Interviewer: The target is a zinc-binding protein from Methanosarcina: MPESKSSSSDGTVLIFPCAGATNLGQLSTRLGIEMENRGLGTFKCTSGIGSQRSDFLIAAARCDKIIAIDGCDFNCSMKMLRRAGFEADRHIILTRELGMKLNRELNVPDTLLSESIEKLADKL

The starting antibody Fv, numbered sequentially along each chain, is: VH: QVHLVQSGSELKKPGASVKVSCKASGYSFKDLVIKWVRQAPGQGLEWMGWIEVGDGEPAYAQGFTGRFVFSLDTSVDTAFLEISSLKTEDTGIYYCATPNRREDGIIIVPDGALSVWGRGTLVTVSS VL: QSVLTQPPSASGTPGQSVNISCSGSSSIILNGYVYWYQQLPGTAPKLLIYRAKNRASGVPDRFSGSKSDTSASLAISGLRSEDEADYYCATTTGEEYAMLFGGGTKLTVL

Predicted structure:
């Protein structure tokens, strides 16, 4: 049975996108949602870590794996996690992984999402 | 694989200053976070703080916001800990450490090397 | 003021199991990451366990960790003479820049 696998059903993998105000910041959110839809983890609000919400800190303290997705080298998601005393098990930096520059195209095309998933498949 | 090489032992008098170095290799220095830990003789480990190499931002634990300064020289991939106005209670071993890194821009895997440690630098402060 | 409490010493004989405890408030145990470090005489600390139960790479499976609301435990089964060392628990909390080390436990293998 699929639910008998120890995948995302026990909440053991958390995904924290930066959700920044750039093309790749917004793509980080879209990737987080798509990863959850595919059963690769649970998409979490990274600002809950940054604002030190206790329920988010508790979730991070109890999970088995943390995946951080940053649009660029500013590393906002990773920095929020690190300041709260957590480390990501996987850290994806989209400018580096996709070879793309930042811009203010905030509406992420479905084709960019699809291509990004394919390029990142081995890293998920 | 990140490697950290620390400077040798220091013998100082109270009131002097000391600067401990921590040279990194095996990874892009700008992507490291260098953490500092103190161990007094016969005592346990004590957290001092860290510095993020990419923007030079130090963070100090409570009790280390005065005489202790973290700094960098990115031209030689080296982090420094400077202690001013040395006191005898500053005697101890000072470690630098960093989480293990695999590559820039891809998954950081903390699977057994969340911290890579230098060998430690013994600082002895005696009159 | 947060504190992690470890017994100052522990002992066992080769082949036995030993547990080393680490006690604190729920805010630093249950709601934080718990780490275990081994320090052999004259060496830098070595990470054994992260997030209370995960072994670091290269650490034998006879080392294991667990936690409850106010306590964490490092278990060493099949005790060997090379396990004689100081063992430190540590936590990170949700408070910015907060990290604590326990006082350490000296393990003697008789």
């Amino acid at each position: 049975m699929p639910e008998s696998k120890s995948s995302s059903s026990d909440g053991t993998v958390l995904i924290f996108p930066c959700a920044g105000a750039t093309n790749l910041g917004q793509l980080s959110t879209r990737l987080g949602i798509e990863m959850e839809n595919r059963g690769l983890g649970t998409f979490k609000c990274t600002s809950g870590i940054g604002s030190q919400r206790s329920d988010f800190l508790i979730a991070a303290a109890r999970c088995d794996k943390i995946i951080a997705i940053d649009g660029c080298d500013f590393n906002c998601s990773m920095k929020m996690l690190r300041r709260a005393g957590f480390e990501a098990d996987r850290h994806i930096i989209l400018t580096r992984e996709l070879g793309m520059k930042l811009n203010r195209e905030l509406n992420v095309p479905d084709t960019l999402l699809s291509e990004s998933i394919e390029k990142l498949a081995d890293k998920l | 694989q990140v490697h950290l090489v620390q400077s040798g032992s220091e013998l100082k008098k109270p009131g002097a200053s000391v600067k401990v170095s921590c040279k990194a290799s095996g990874y892009s220095f700008k992507d490291l976070v260098i953490k500092w830990v103190r161990q007094a003789p016969g005592q346990g480990l004590e957290w001092m703080g860290w510095i993020e190499v990419g923007d030079g931002e130090p963070a100090y634990a409570q009790g280390f916001t005065g005489r202790f300064v973290f700094s960098l020289d990115t031209s030689v991939d080296t982090a420094f800990l400077e202690i001013s106005s040395l006191k005898t209670e500053d005697t101890g071993i000072y470690y630098c450490a960093t989480p293990n890194r695999r590559e820039d821009g891809i998954i950081i895997v903390p699977d057994g090397a969340l911290s890579v440690w230098g060998r430690g630098t013994l600082v002895t402060v005696s009159s | 003021q947060s504190v992690l409490t470890q017994p100052p010493s522990a002992s066992g004989t080769p082949g036995q199991s030993v547990n080393i405890s680490c006690s604190g408030s729920s805010s630093i145990i249950l709601n934080g990451y718990v780490y275990w470090y081994q320090q052999l005489p004259g060496t830098a600390p070595k990470l054994l366990i992260y997030r209370a139960k995960n072994r670091a790479s290269g650490v034998p499976d006879r080392f294991s960790g667990s936690k409850s609301d106010t306590s964490a435990s490092l278990a060493i089964s099949g005790l060997r003479s090379e396990d004689e060392a100081d063992y430190y628990c540590a936590t990170t909390t949700g408070e910015e820049y907060a990290m604590l080390f326990g006082g350490g436990t000296k393990l003697t293998v008789l």

All structures and binding outcomes here are computer predictions, not measurements.

What happens with V to F at position 33 and I to P at position 107, both in VH?

Designer: The starting design has no reliable pose, so neither old residue has contacts to name. The pair is predicted to weaken binding. The variant cannot be placed reliably either, which leaves the cause unclear.

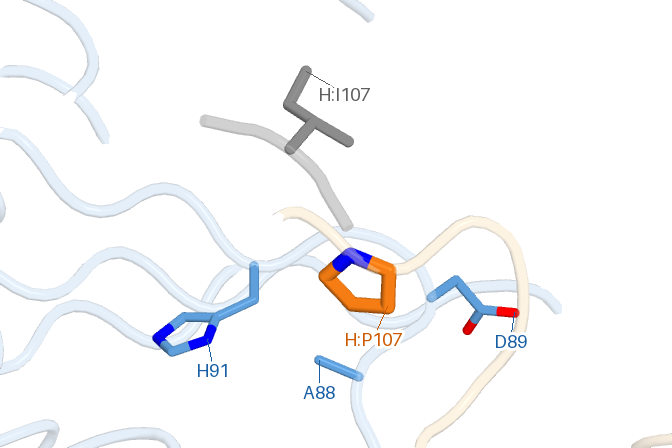
I to P at VH position 107 near target A88, D89 and H91, with the old binder overlaid on the new pose; close-ups show old side chains gray, new ones orange and target residues blue. These views use one predicted model apiece and draw its polar contacts as dashes; the description keeps to bonds found in a majority of the models.

Interviewer: And D to G at VH position 31, with Y to I at VL position 33?

Designer: Again the original contacts are unknown. By the model, this variant is less likely to bind, and it offers no dependable pose to explain why.

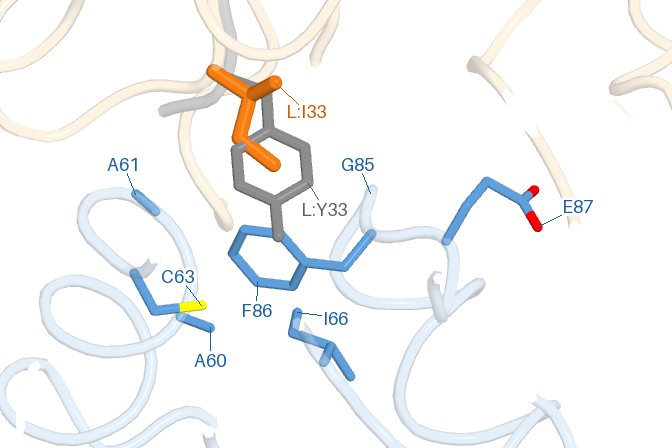
Y to I at VL position 33, with target A60, A61, I66, F86 and E87.

Interviewer: What about Y to W at VL position 33 alone?

Designer: The tyrosine has no settled contacts. Replacing it is predicted to strengthen binding, and this becomes the running best. A defined pose appears, with VL W33 lying against target A61, I66, F86 and E87 and hydrogen bonding to the backbone of A60 and A61. Its broad ring probably covers this largely nonpolar patch better than tyrosine or isoleucine, while supplying an NH donor.

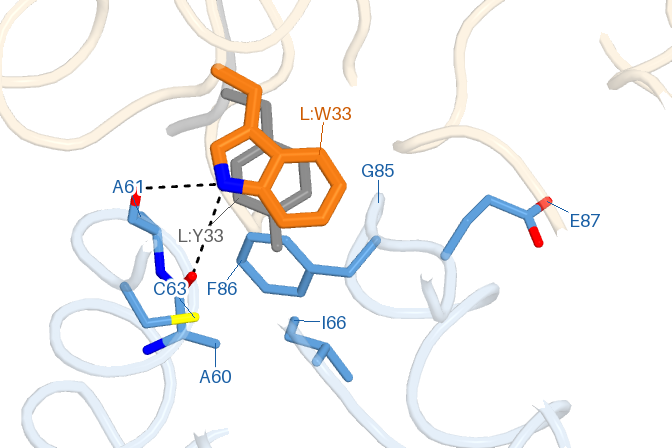
Y to W at VL position 33, with target A60, A61, I66, F86 and E87.

Interviewer: Next door, what does G to N at VL position 32 do?

Designer: The glycine only grazes target A61. The mutation is predicted to be very damaging, and the pose becomes uncertain. Glycine may allow a loop shape that helps seat VL W33.

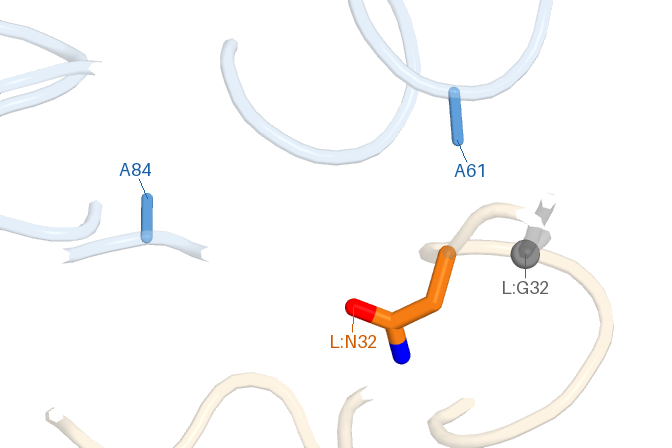
G to N at VL position 32, with target A61 and A84.

Interviewer: Take I to Y at VH position 106, plus N to Y at position 31 and R to N at position 51 in VL.

Designer: VH I106 rests against target E97 and K123. VL N31 lies on target I58 and hydrogen bonds to R62. VL R51 hydrogen bonds to the target's D64 backbone and forms a salt bridge with D89. The variant is predicted to bind far more weakly, with no trustworthy pose. Added bulk or the missing charge could be responsible.

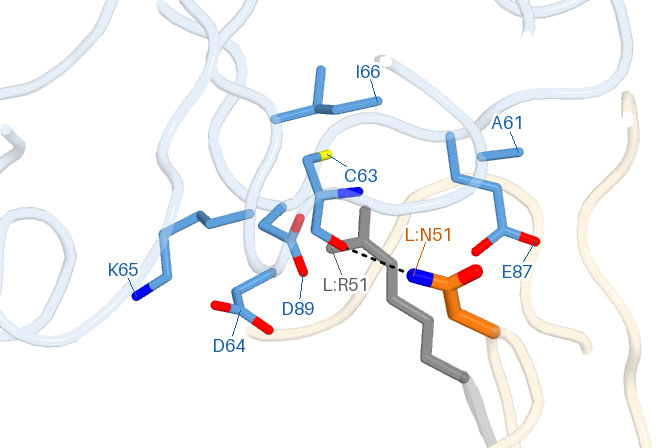
R to N at VL position 51, with target C63, D64, E87 and D89.

Interviewer: How about D to K at VH position 55, with R to L at VL position 51?

Designer: VH D55 pairs with target K79, and VL R51 holds target D89 and the D64 backbone. Together the mutations are predicted to diminish binding sharply, leaving no clear pose. Plausibly both hurt, since lysine would repel target K79 and leucine can replace neither polar bond.

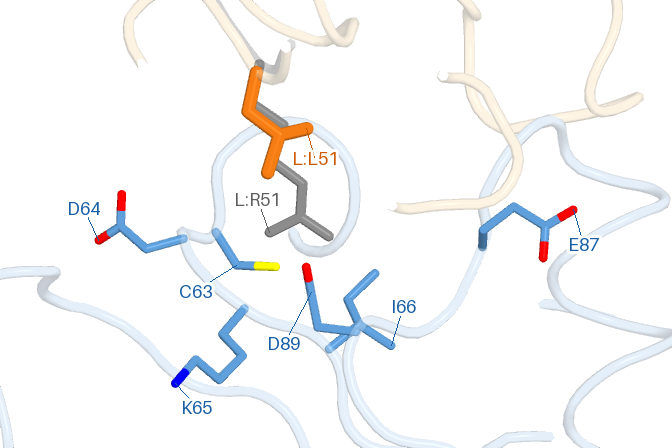
R to L at VL position 51 near target D64 and D89, with the variant overlaid on the earlier pose.

Interviewer: Within VH CDR-H3, what about P to N at position 99, I to G at position 106 and P to N at position 110?

Designer: Both prolines brush target E87, and VH P110 also brushes A88. VH I106 sits against target E97 and K123. This combination is predicted to boost binding greatly, and all three mutations join the running best.

VH N99 still just skims target E87. However, VH G106 makes backbone hydrogen bonds to the target's I93 backbone and to E97, and VH N110 bonds backbone to backbone with target D89. Salt bridges also form from VH R101 to target E87 and from VH E103 to target R96, while VH D104 meets target K123. The loop probably fits better along the target's strand, since glycine removes bulk and asparagine has the backbone NH that proline lacks. No single mutation can be credited.

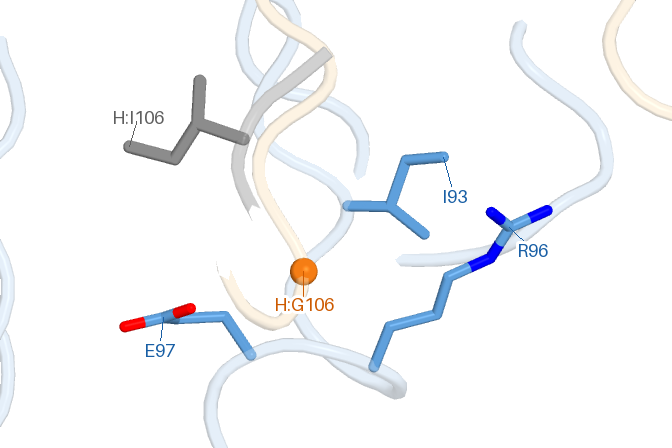
I to G at VH position 106 near target I93, R96 and E97, with the old binder overlaid on the new pose.

Interviewer: What follows from I to F at VH position 107 and Y to N at VL position 97?

Designer: VH I107 nestles among target R90, I92, L120 and K123, while VL Y97 lies against target R83 and hydrogen bonds to it. The variant is much less likely to bind, by the model. VH F107 trades target L120 for L124, and VL N97 hardly reaches target R82 and R83. The contacts of VH E103 and D104 vanish, as does the bond from VH G106 to target I93. The ring may displace CDR-H3, while the short asparagine gives up tyrosine's hold.

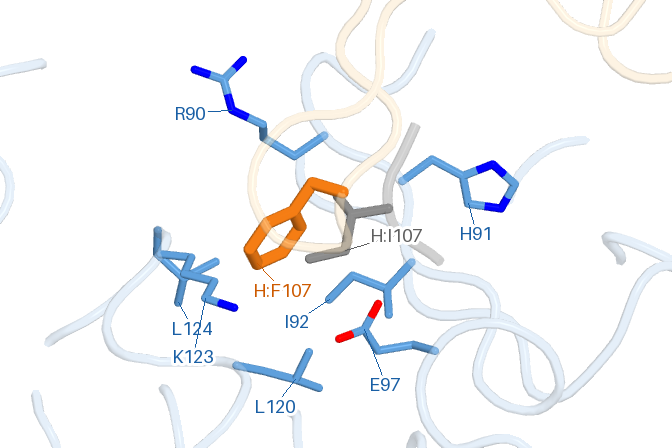
I to F at VH position 107, with target R90, I92, L120, K123 and L124.

Interviewer: And A to P at VH position 113?

Designer: The alanine makes no lasting target contact. The mutation is predicted to weaken binding greatly. Proline makes none either, but VH E103 loses target R96, VH D104 loses target K123, and VH G106 loses its bond to target I93. A new backbone bond from VH G105 to target K123 does not compensate. Proline probably constrains the loop from its base.

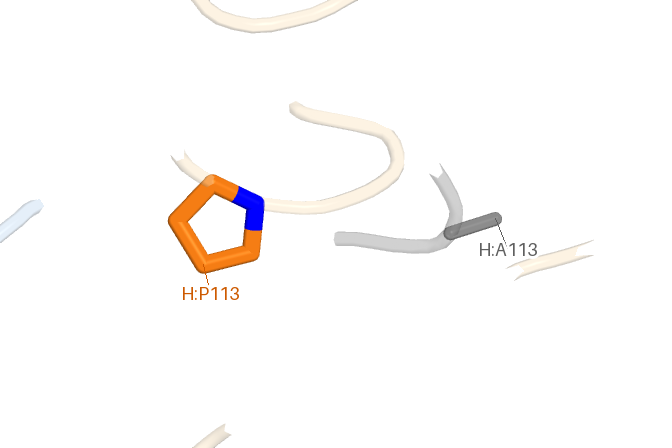
A to P at VH position 113, with the old binder overlaid on the new pose and no target residue close enough to draw.

Interviewer: Consider D to N at VH position 104, with G to L at VL position 94.

Designer: VH D104 leans on target K123, and VL G94 shares a backbone hydrogen bond with target A84. The pair is predicted to be damaging. VH N104 keeps the contact but has no charge to attract the lysine. VL L94 loses the bond and merely brushes target R83 and A84, perhaps because its side chain prevents a close approach.

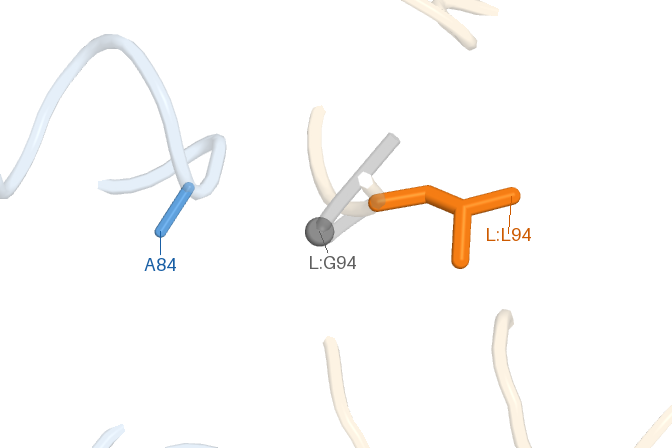
G to L at VL position 94, with target A84.

Interviewer: What does R to N at VL position 51 do by itself?

Designer: The arginine ties down target D89 and the D64 backbone. Without it, the design is predicted to bind much more weakly. VL N51 bonds only to the target's C63 backbone. Target E87 swaps VH R101 for VH K35 and N99, VH G105 bonds to target K123, and VH E103 and D104 lose their partners. Arginine's reach and charge seem to anchor the pose, which fits both earlier variants that remove it.

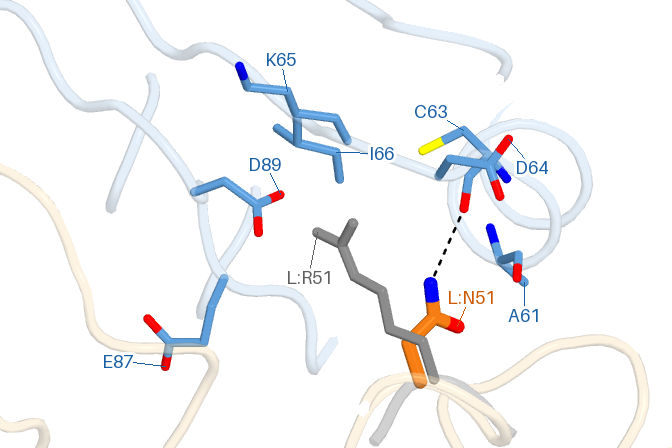
R to N at VL position 51, with target C63, D64 and D89.

Interviewer: Now E to R at position 52 and V to Y at position 109 in VH, with T to W at VL position 92?

Designer: VH E52 forms salt bridges with target K79 and R82, and VH V109 rests on target R90. VL T92 sits against target G85 and hydrogen bonds to its backbone. These mutations are predicted to be severely damaging, and no convincing pose remains. Arginine would face two positive charges, and the rings may crowd close contacts, but the effects cannot be separated.

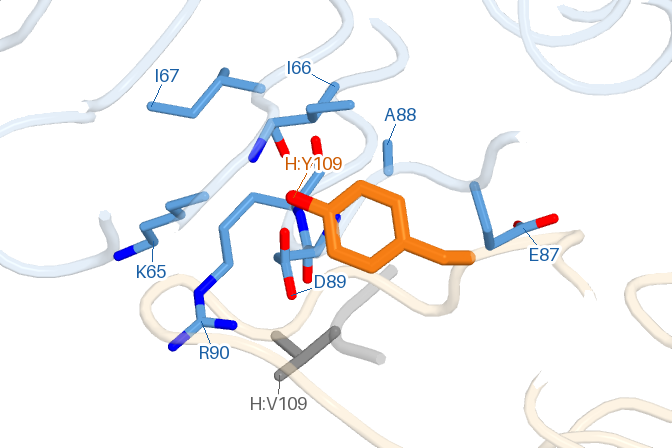
V to Y at VH position 109 near target D89 and R90, with the variant overlaid on the earlier pose.

Interviewer: What about K to R at VL position 53?

Designer: The lysine forms a salt bridge with target D64. The swap is predicted to be tolerated, with little change, so the running best stays. Arginine makes only glancing contact with target D64, suggesting that this bridge contributes little.

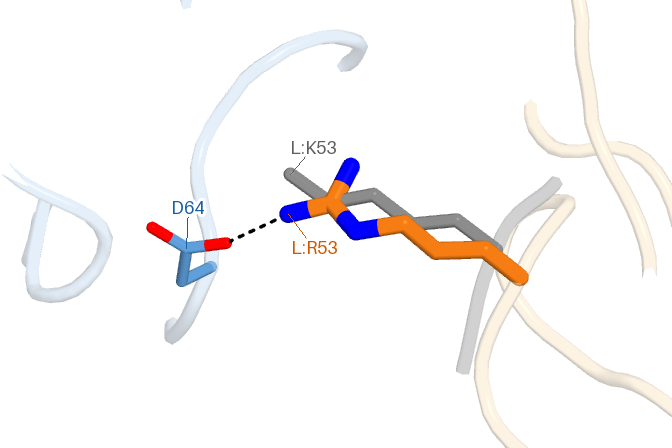
K to R at VL position 53, with target D64.

Interviewer: And V to I at VH position 109, with N to G at VL position 31?

Designer: VH V109 lies on target R90, and VL N31 on target I58. The variant is predicted to bind more tightly and becomes the running best. VH I109 stays on target R90, while VL G31 lightly touches target L57, I58, A61 and F86. The bridge from VH E103 to target R96 disappears. Isoleucine may cover more of the arginine's nonpolar stem, or glycine may ease the fit, but the contacts don't settle it.

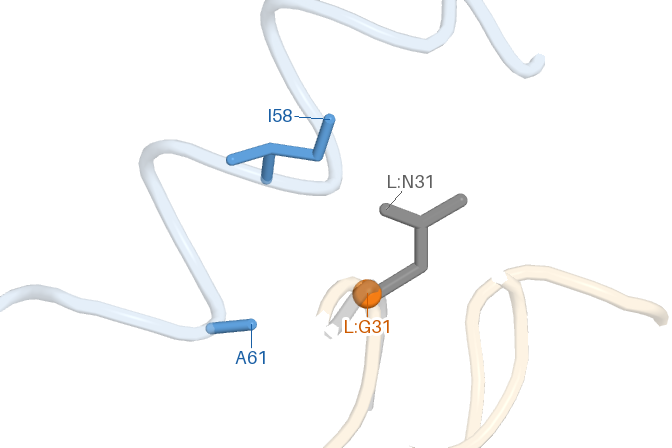
N to G at VL position 31, with target I58 and A61.

Interviewer: How does A to P at VH position 113 fare alongside A to S at VL position 98?

Designer: Neither alanine touches the target consistently. The pair is predicted to diminish binding. The replacements make no steady contact either, although VH N99 gains a hydrogen bond to target E87, VH N110 gains one to the target's A88 backbone, and VH E103 regains target R96. Those gains don't explain the result; proline may again strain the loop.

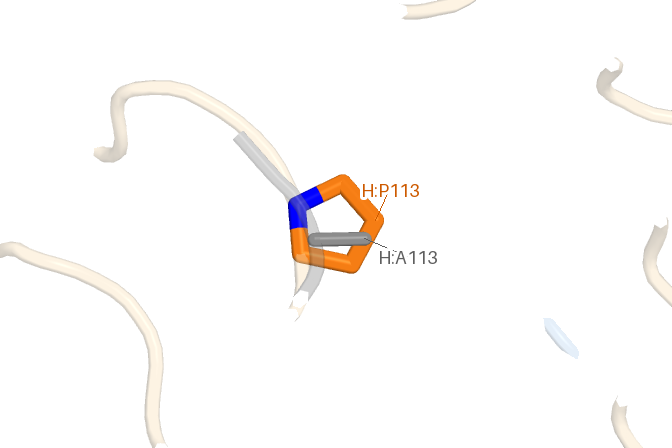
A to P at VH position 113, with no target residue close enough to draw.

Interviewer: What about E to Q at VL position 95?

Designer: The glutamate skims target Q52 and R83. Predicted binding is essentially unchanged, and the mutation is not kept. Glutamine skims the same residues, while VH W50 meets target R82 and VH N110 bonds to the target's A88 backbone. Charge appears to matter little at this peripheral position.

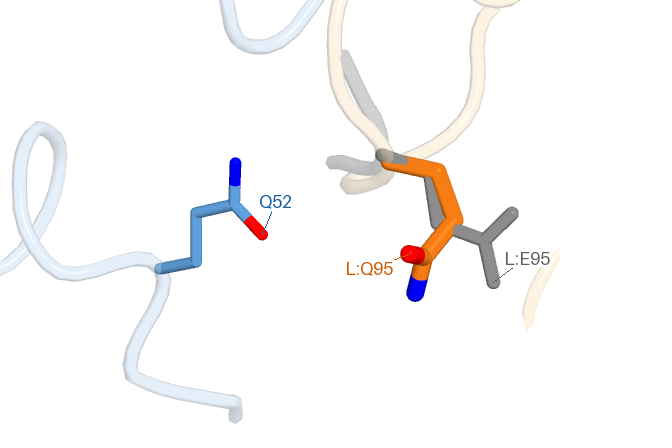
E to Q at VL position 95, with target Q52.

Interviewer: And in VL, G to N at position 32 with E to N at position 96?

Designer: VL G32 grazes target A61, and VL E96 lies against target R83 in a salt bridge. By the model, this variant is less likely to bind. VL N96 scarcely reaches target R83, though VH N110 gains the bond to the target's A88 backbone. VL N32 still grazes target A61, so asparagine there need not abolish the pose. The lost bridge is a likely cost, possibly alongside reduced loop flexibility.

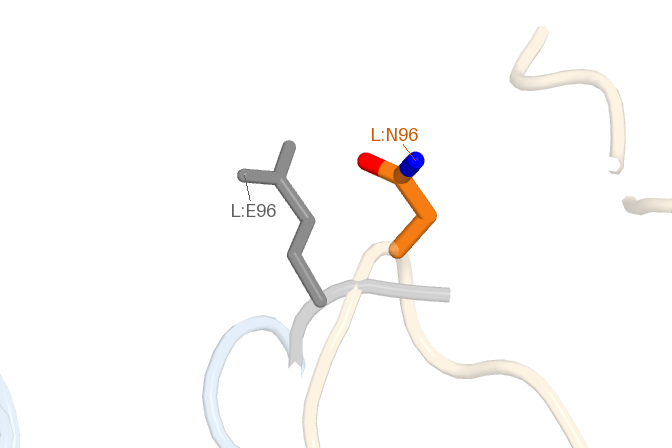
E to N at VL position 96, with the old binder overlaid on the new pose and no target residue close enough to draw.

Interviewer: Which design comes out best overall?

Designer: It carries N99, G106, I109 and N110 in VH, and G31 and W33 in VL. It has a confidently modelled interface and is predicted to bind far more tightly than the start: VH: QVHLVQSGSELKKPGASVKVSCKASGYSFKDLVIKWVRQAPGQGLEWMGWIEVGDGEPAYAQGFTGRFVFSLDTSVDTAFLEISSLKTEDTGIYYCATNNRREDGGIIINDGALSVWGRGTLVTVSS VL: QSVLTQPPSASGTPGQSVNISCSGSSSIILGGWVYWYQQLPGTAPKLLIYRAKNRASGVPDRFSGSKSDTSASLAISGLRSEDEADYYCATTTGEEYAMLFGGGTKLTVL

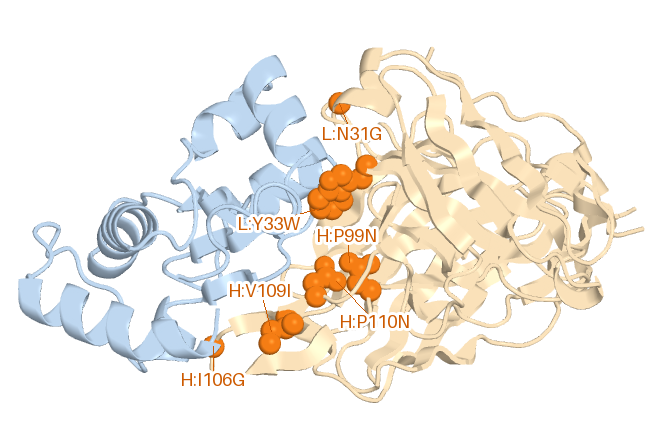
The whole final complex, with the target pale blue, the binder pale orange and side chains that differ from the start as orange spheres.

Interviewer: What does this target want from a binder?

Designer: The predictions favor a CDR-H3 that pairs backbones with the target, VH G106, I108 and N110 meeting target I93, H91 and D89. Branched nonpolar side chains suit VH positions 107 and 109, against target I92, L120 and R90. In VL, they favor tryptophan at position 33 over target A61, I66 and F86, and arginine at position 51 reaching target D89.

Acidic residues face the target's positive charges: VH D31 to R96, VH E52 and D55 to K79, VH E52 also to R82, VH D104 to K123, and VL E96 to R83, where VL Y97 also rests. Small residues suit VL positions 31, 32, 92 and 94. Much of this rests on modelled contacts and combined mutations.

The predictions argue against reversing those charges, adding bulky rings along the paired stretch of CDR-H3, removing VL R51, or placing proline at VH position 113.